# Side-chain swaps in a nanobody against an Actinomadura Ig-like protein

The target was an Ig-like domain-containing protein from Actinomadura.

Target sequence: MRSLTALFLLLCAACTSHDPPKAAQPKPGPCESGDVTLTARRGERPPPLCLTVGAVLRVVAEPSSRQPWSPLTSTDEQVLSCVSRPGSEGTITATCTARRPGRATVATVTAPFPGDPRGPAQFRWTRQIEVVAHGRA

Starting nanobody, numbered sequentially along the chain: QVQLQESGGGLVQAGGSLRLSCAASGSTGIILFVTWYRQAPGKQREWVATMDFNGKTSYASSVEGRFTLSRDNAKNTVYLQMNSLKPEDTAVYYCNLEVPGSDYWGQGTQVTVSS

The two are predicted to dock like this:
Amino acid sequence: MRSLTALFLLLCAACTSHDPPKAAQPKPGPCESGDVTLTARRGERPPPLCLTVGAVLRVVAEPSSRQPWSPLTSTDEQVLSCVSRPGSEGTITATCTARRPGRATVATVTAPFPGDPRGPAQFRWTRQIEVVAHGRA
Amino acid sequence: QVQLQESGGGLVQAGGSLRLSCAASGSTGIILFVTWYRQAPGKQREWVATMDFNGKTSYASSVEGRFTLSRDNAKNTVYLQMNSLKPEDTAVYYCNLEVPGSDYWGQGTQVTVSS
């Protein structure tokens, strides 16, 4: 009749009455302050990871000989600075240092499937990184 | 909600050119990857090209040298320039846009290359 929108608004009116400002979903555990090592697996998008300034994140990508991983890069090098080294079997090892508070996403992608123009899409690995100051974490 | 709109498809003679656009409505934040796929009738969808947030591009071998990705940062739009088109390029072209935590698909735009 008046659409789902009108009905939805009535349901929201019933919802308005009582909840305190709901800050949020449960947070991950405390932010990591030391060395953290992760394995990057094809197509994975793990939940955000929280680091304190000075923490070191190591990312080791799973083997991918036919579609080597590209260097892992950060969307904001001022927040999280990464250096990548290639390894055997198309893997990479990246070391990222949390430099200042903020958000950055790290990402890498495999090369396309060689020799077959209809081969599979490139595989990706990404992770959001939240960096917090030491005394506020 | 982010929605993608592909445009620029159409009918073109072999040897001709088209430019496809992939534009997002709404706020996306940072775009990690933009990927074009295509699907001809009765065939599996195939990868065409990808651009990452650093501007690095990769292409399927069937299109390399003929197709070029570019972007307009002011418009938050990615373009696929398709030159030297062949009848084998006839397909519906789809844009996929990945942001942190999510990805989005357009509805597709038809490209038809007549001989």
């Amino acid at each position: 009749m008046r659409s789902l929108t009108a009905l939805f608004l009535l349901l929201c009116a019933a919802c308005t009455s009582h909840d305190p400002p709901k800050a949020a979903q449960p947070k991950p555990g405390p932010c990591e302050s030391g060395d953290v090592t992760l394995t990057a697996r094809r197509g994975e998008r793990p939940p955000p990871l929280c680091l304190t300034v000075g923490a070191v994140l190591r990312v080791v990508a799973e083997p991918s000989s036919r579609q080597p991983w590209s260097p892992l890069t950060s969307t904001d090098e001022q927040v999280l600075s990464c250096v990548s080294r290639p390894g055997s079997e198309g893997t990479i090892t990246a070391t990222c240092t949390a430099r200042r508070p903020g958000r950055a996403t790290v990402a890498t992608v495999t090369a396309p499937f060689p020799g077959d123009p209809r081969g599979p899409a490139q595989f990706r690995w990404t992770r959001q990184i939240e960096v917090v100051a030491h005394g506020r974490a | 909600q982010v929605q993608l709109q592909e445009s620029g498809g159409g009918l073109v003679q072999a040897g001709g050119s088209l430019r496809l656009s992939c534009a997002a409505s709404g706020s996306t934040g940072i775009i990690l990857f933009v990927t074009w796929y295509r699907q001809a009738p009765g065939k599996q969808r195939e990868w065409v090209a990808t651009m990452d947030f650093n501007g690095k591009t990769s292409y399927a071998s069937s299109v390399e040298g003929r197709f070029t990705l570019s972007r307009d940062n002011a418009k938050n739009t990615v373009y696929l320039q398709m030159n030297s088109l062949k009848p084998e390029d006839t397909a519906v072209y789809y844009c996929n846009l990945e942001v942190p935590g999510s990805d989005y698909w357009g509805q597709g735009t038809q490209v038809t290359v007549s001989s």

All structures here were predicted, and every verdict on binding was drawn from them without any measurement.

1. The swap D103→F, in the binder's CDR3, was predicted to be very harmful. In the starting design, D103 formed a salt bridge with target R45, whereas the mutant could not be placed on the target with confidence. A bulky, nonpolar ring was probably a poor neighbour for this charged spot, although the result did not separate the cost of adding the ring from that of removing the charge. The starting design remained the parent sequence.

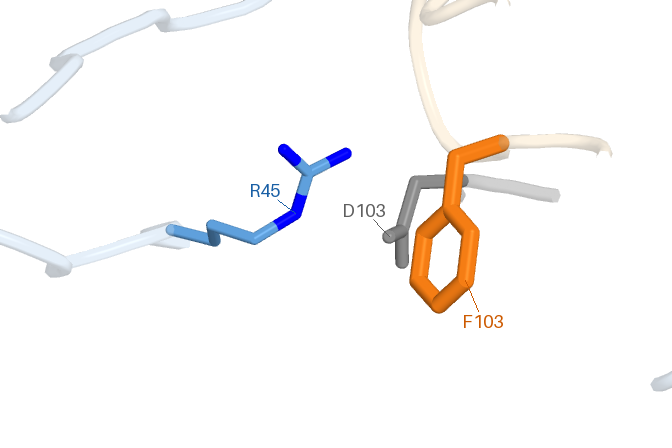
Binder swap D103→F beside target R45, with the old side chain in gray, the new one in orange and the target in blue. These views use one predicted model apiece and draw its polar contacts as dashes; only those that persist from model to model count as bonds in the text.

2. Combining I30→S + S58→L was also predicted to do severe harm. In the parent sequence, I30 of CDR1 rested against target T75, and S58 of CDR2 made a hydrogen bond to target Q122. The mutant had no dependable binding position and was dropped. One swap shrank a packing side chain and the other removed a hydroxyl, so either could have been responsible.

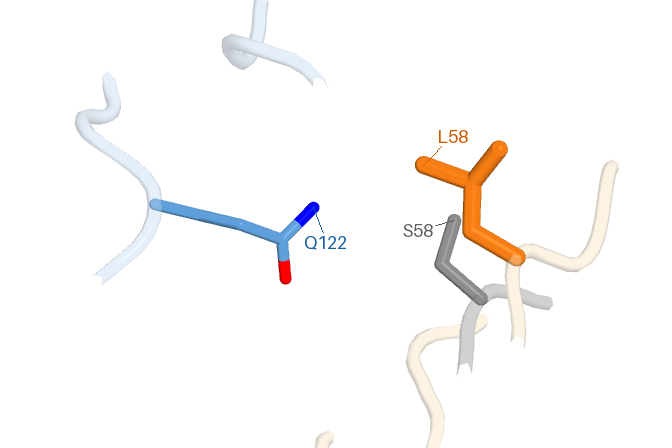
Binder swap S58→L with target Q122.

3. The mutant T28→R + K56→S was predicted to be harmless, faring about as well as the parent sequence. Binder position 28, in CDR1, made no lasting contact as either threonine or arginine. In CDR2, K56 had only grazed target S70, and serine lost even that touch. Both positions seemed too peripheral for these changes in charge to matter, and neither swap was kept.

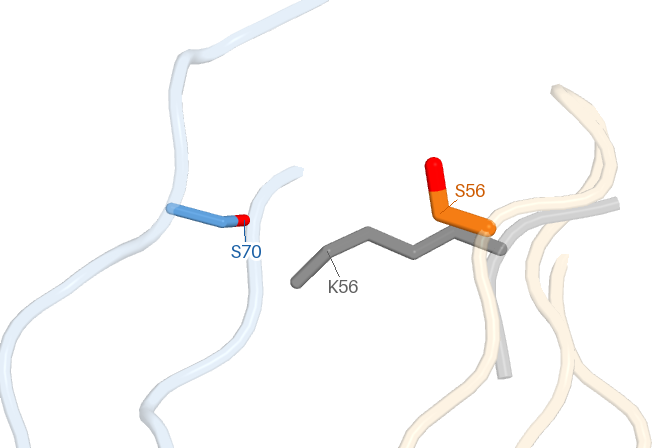
Binder swap K56→S near target S70.

4. Harm was predicted for F33→W in CDR1. The binder's F33 lay across target strand residues A107, V109 and R124, where small nonpolar side chains and the long arm of an arginine offered a good bed for a ring. Tryptophan kept these contacts and reached target T108 and T126, while binder P100 picked up target T105. However, the hydrogen bond from binder N54 to target T73 disappeared. The larger ring may have nudged the neighbouring loops out of their best fit, and F33 stayed.

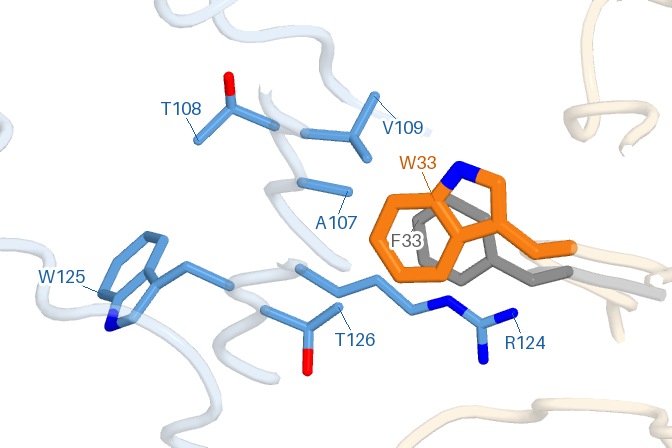
Binder swap F33→W among target A107, T108, V109, R124, W125 and T126.

5. On its own, S58→L was predicted to be very harmful. Leucine's side chain could not replace the hydrogen bond from binder S58 to target Q122, and no reliable complex emerged. This swap was therefore enough to account for mutant 2, leaving the effect of I30→S unknown. The site appeared to need a polar group facing the target's glutamine, and the parent sequence was retained.

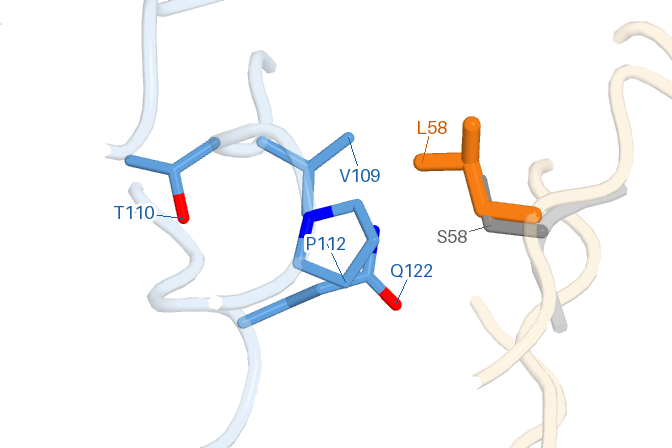
Binder swap S58→L with target V109, T110, P112 and Q122.

6. The pair Y59→F + E98→K was predicted to be strongly harmful. Binder E98, in CDR3, had formed salt bridges with target R45 and R124, while Y59, in CDR2, had merely brushed target P112. The mutant sat differently on the target, with its K98 against target P86 and its F59 making no stable contact. Repulsion between lysine and the two arginines was the likeliest cause, though the swaps were not tested separately. Both were discarded.

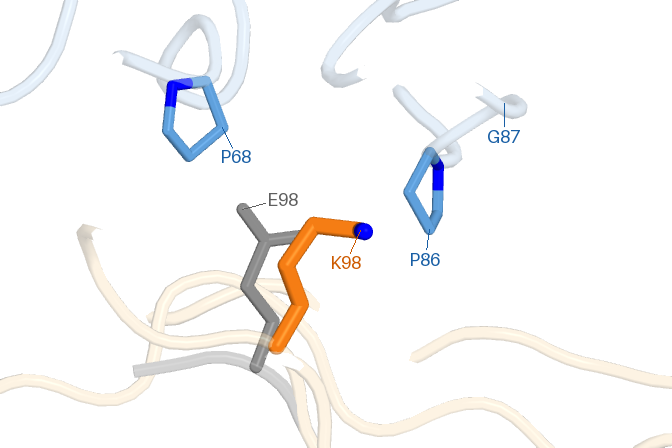
Binder swap E98→K with target P68, P86 and G87, the old binder overlaid on the new pose.

7. For L32→I + S58→V, the prediction was again severe harm. Binder L32 had nestled against target T105 and T126, and binder S58 had bonded to target Q122, but the mutant found no convincing placement. Valine, like leucine, had no polar group to offer the glutamine, which fitted the result of mutant 5. The altered branching of isoleucine might also have contributed, and neither swap went forward.

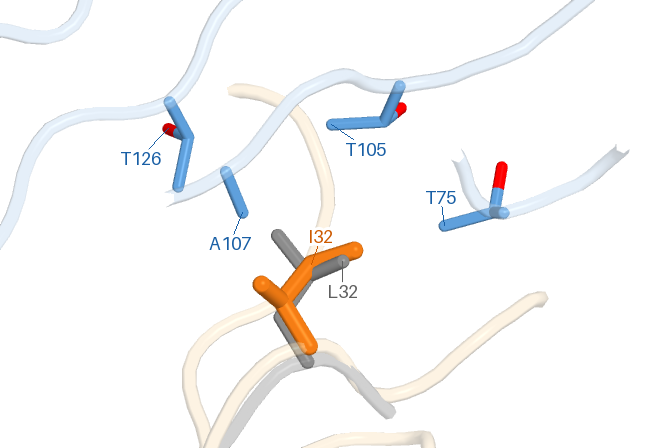
Binder swap L32→I with target T75, T105, A107 and T126.

8. The pair S58→D + G101→S was predicted to be very helpful, and this mutant became the parent sequence. Binder D58 preserved the hydrogen bond to target Q122 and added close contact with that residue and target P112. In CDR3, G101 had skimmed target R45 and Q128, whereas S101 skimmed only the arginine, and binder P100 lost its contact with target Q128. Aspartate was the more plausible source of the gain, since a compact carboxylate can readily accept a hydrogen bond from glutamine, but its effect was not isolated.

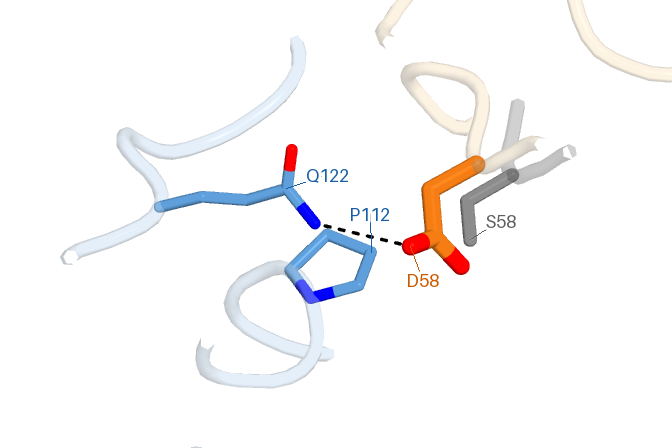
Binder swap S58→D with target P112 and Q122.

9. Making V99→Y + S101→G in CDR3 was predicted to be helpful, and both swaps entered the parent sequence. Binder V99 and S101 had each lightly touched target R45. Afterwards, Y99 had no persistent partner and the restored G101 grazed target Q128. Nearby, binder P100 returned to target Q128 and binder D103 regained its salt bridge with target R45, while framework residue S62 lost contact with target P117. The benefit may have come indirectly from the shape of the loop, and it could not be assigned to either swap alone.

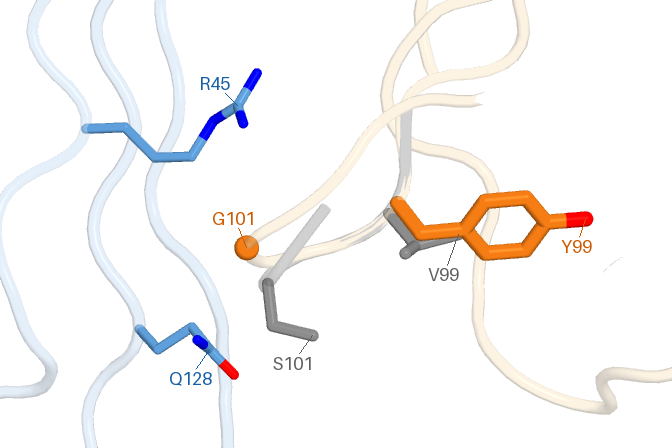
Binder swaps V99→Y + S101→G with target R45 and Q128.

10. Little changed with G101→L + D103→E, which was predicted to be harmless. Binder L101 leaned on target P48 and Q128, where glycine had only brushed the latter, and binder E103 maintained the salt bridge to target R45. Meanwhile, binder P100 came away from target Q128. The loop seemed to have traded one contact for another, and the parent sequence stayed as it was.

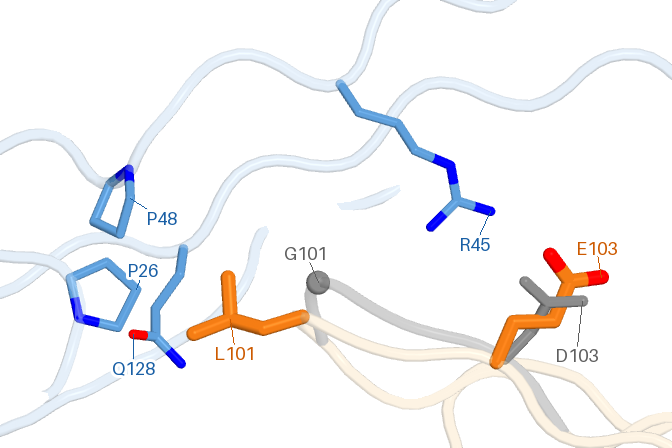
Binder swaps G101→L + D103→E with target P26, R45, P48 and Q128, the old binder overlaid on the new pose.

11. The mutant F33→M + D103→E was predicted to be very harmful. In the parent sequence, F33 covered target A107, V109 and R124, and D103 paired with target R45. The mutant's position on the target was too uncertain to read contacts from, and it was set aside. Because E103 had been tolerated in mutant 10, suspicion fell on methionine, a flexible chain without the flat face of a ring, although that swap was never made alone.

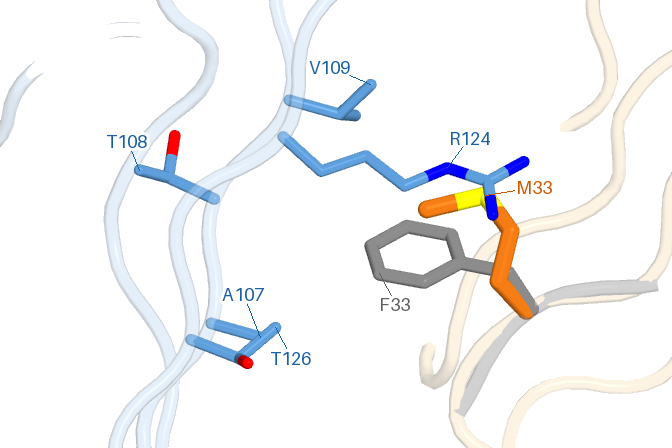
Binder swap F33→M with target A107, T108, V109, R124 and T126, the mutant overlaid on the earlier design's pose.

12. The single swap G101→H was predicted to be harmful. Glycine had made a glancing contact with target Q128, and histidine managed only glancing contacts with target R45 and Q128. The salt bridge from binder D103 to target R45 was also lost. Histidine may have disturbed the loop without adding useful packing, but the contacts did not settle the cause, and leucine had been accommodated here in mutant 10. Glycine was kept.

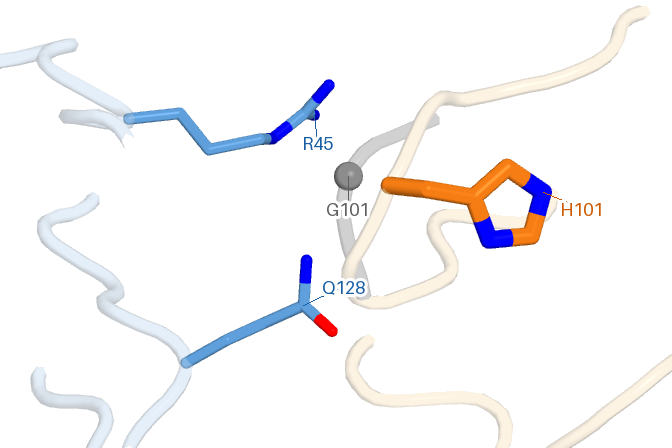
Binder swap G101→H near target R45 and Q128.

13. Severe harm was predicted for F53→Q in CDR2. The binder's F53 had lain along the target loop formed by T73, S74 and T75, and with glutamine there was no trustworthy bound arrangement. Although these target residues were polar, their backbone and side-chain carbons probably gave the ring a surface that a flexible amide could not cover as well. The parent sequence kept F53.

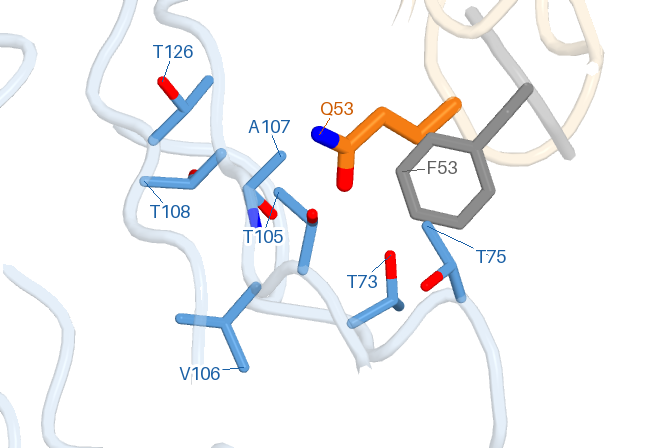
Binder swap F53→Q with target residues including T73, T75, T105 and A107, the mutant overlaid on the earlier design's pose.

14. Together, F33→W + D103→Q were predicted to be harmful. Binder W33 held the phenylalanine's contacts with target A107, V109 and R124 and added target T126, while binder Q103 replaced the salt bridge to target R45 with a faint touch. Binder L32 lost target T126, and binder T50 lost its hydrogen bond to target Q122. As in mutant 4, tryptophan seemed to gain contact at its neighbours' expense. The pair was not carried forward.

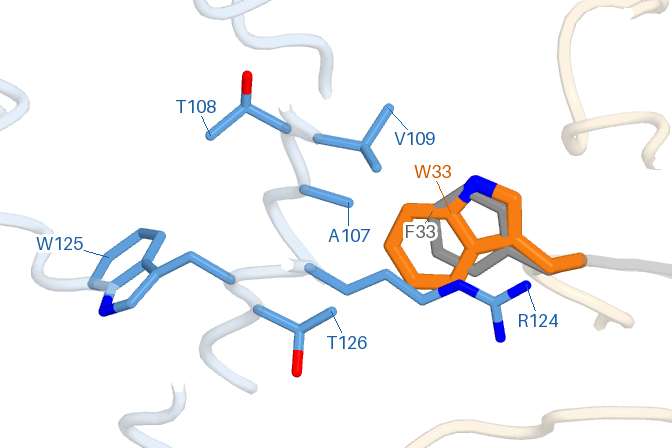
Binder swap F33→W with target A107, T108, V109, R124, W125 and T126, the old binder overlaid on the new pose.

15. By itself, D103→Q was predicted to be helpful, and it joined the parent sequence. Binder D103 had formed a salt bridge with target R45, which glutamine scarcely reached, so the contacts did not explain the gain. Binder E98 still paired with that arginine, perhaps making a second acid unnecessary. The result pointed to tryptophan as the problem in mutant 14, and suggested that mutant 1 had suffered more from the added ring than from the missing charge.

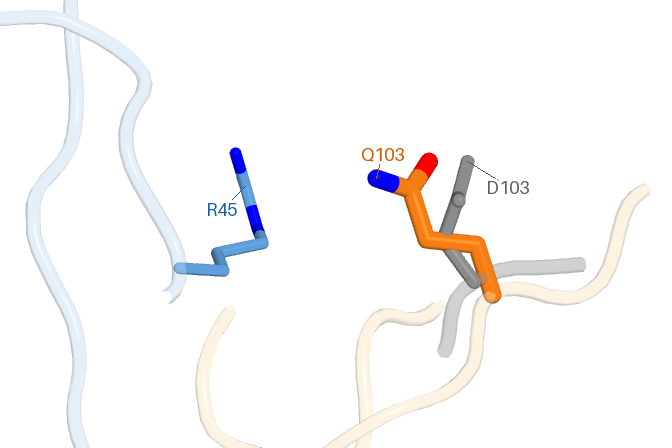
Binder swap D103→Q beside target R45.

The best design overall was mutant 15, which differed from the start by S58→D + V99→Y + D103→Q. It was predicted to be a far better binder than the starting nanobody, and its interface was modelled with confidence.

Final sequence: QVQLQESGGGLVQAGGSLRLSCAASGSTGIILFVTWYRQAPGKQREWVATMDFNGKTDYASSVEGRFTLSRDNAKNTVYLQMNSLKPEDTAVYYCNLEYPGSQYWGQGTQVTVSS

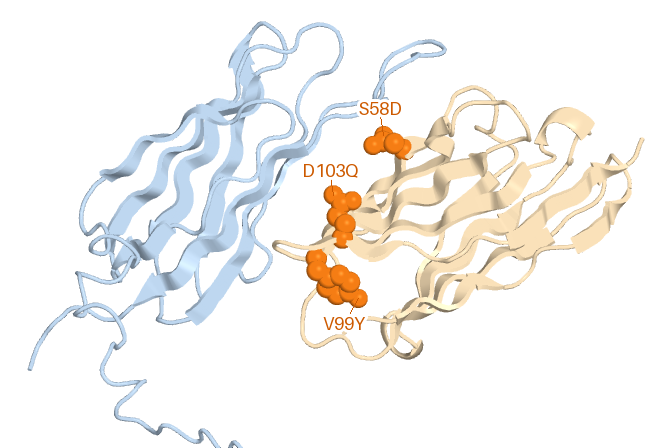
The whole final complex, with the target in pale blue, the binder in pale orange and the side chains changed from the start as orange spheres.

Against this target, the predictions favored phenylalanine at two binder positions: F33 over target A107, V109 and R124, and F53 along target T73 to T75. They also favored a compact hydrogen-bonding side chain at binder position 58, facing target Q122, with aspartate in the best designs. An acid at binder position 98, between target R45 and R124, appeared important, though it was changed only in a double mutant.

Around these positions, the final model had binder I30, L32, W47 and P100 in packing roles, and hydrogen bonds from binder T35, T50 and N54 to target R124, Q122 and T73, respectively. None of these binder residues was tested alone. In CDR3, the predictions favored Y99 together with G101, and a polar side chain at 103, where neutral glutamine did better than aspartate.

The binder swaps they argued against were tryptophan, and probably methionine, at 33, glutamine at 53, nonpolar side chains at 58, histidine at 101, phenylalanine at 103 and, most likely, a positive charge at 98. Extra contacts at one residue did not reliably improve predicted binding, especially when hydrogen bonds elsewhere were lost.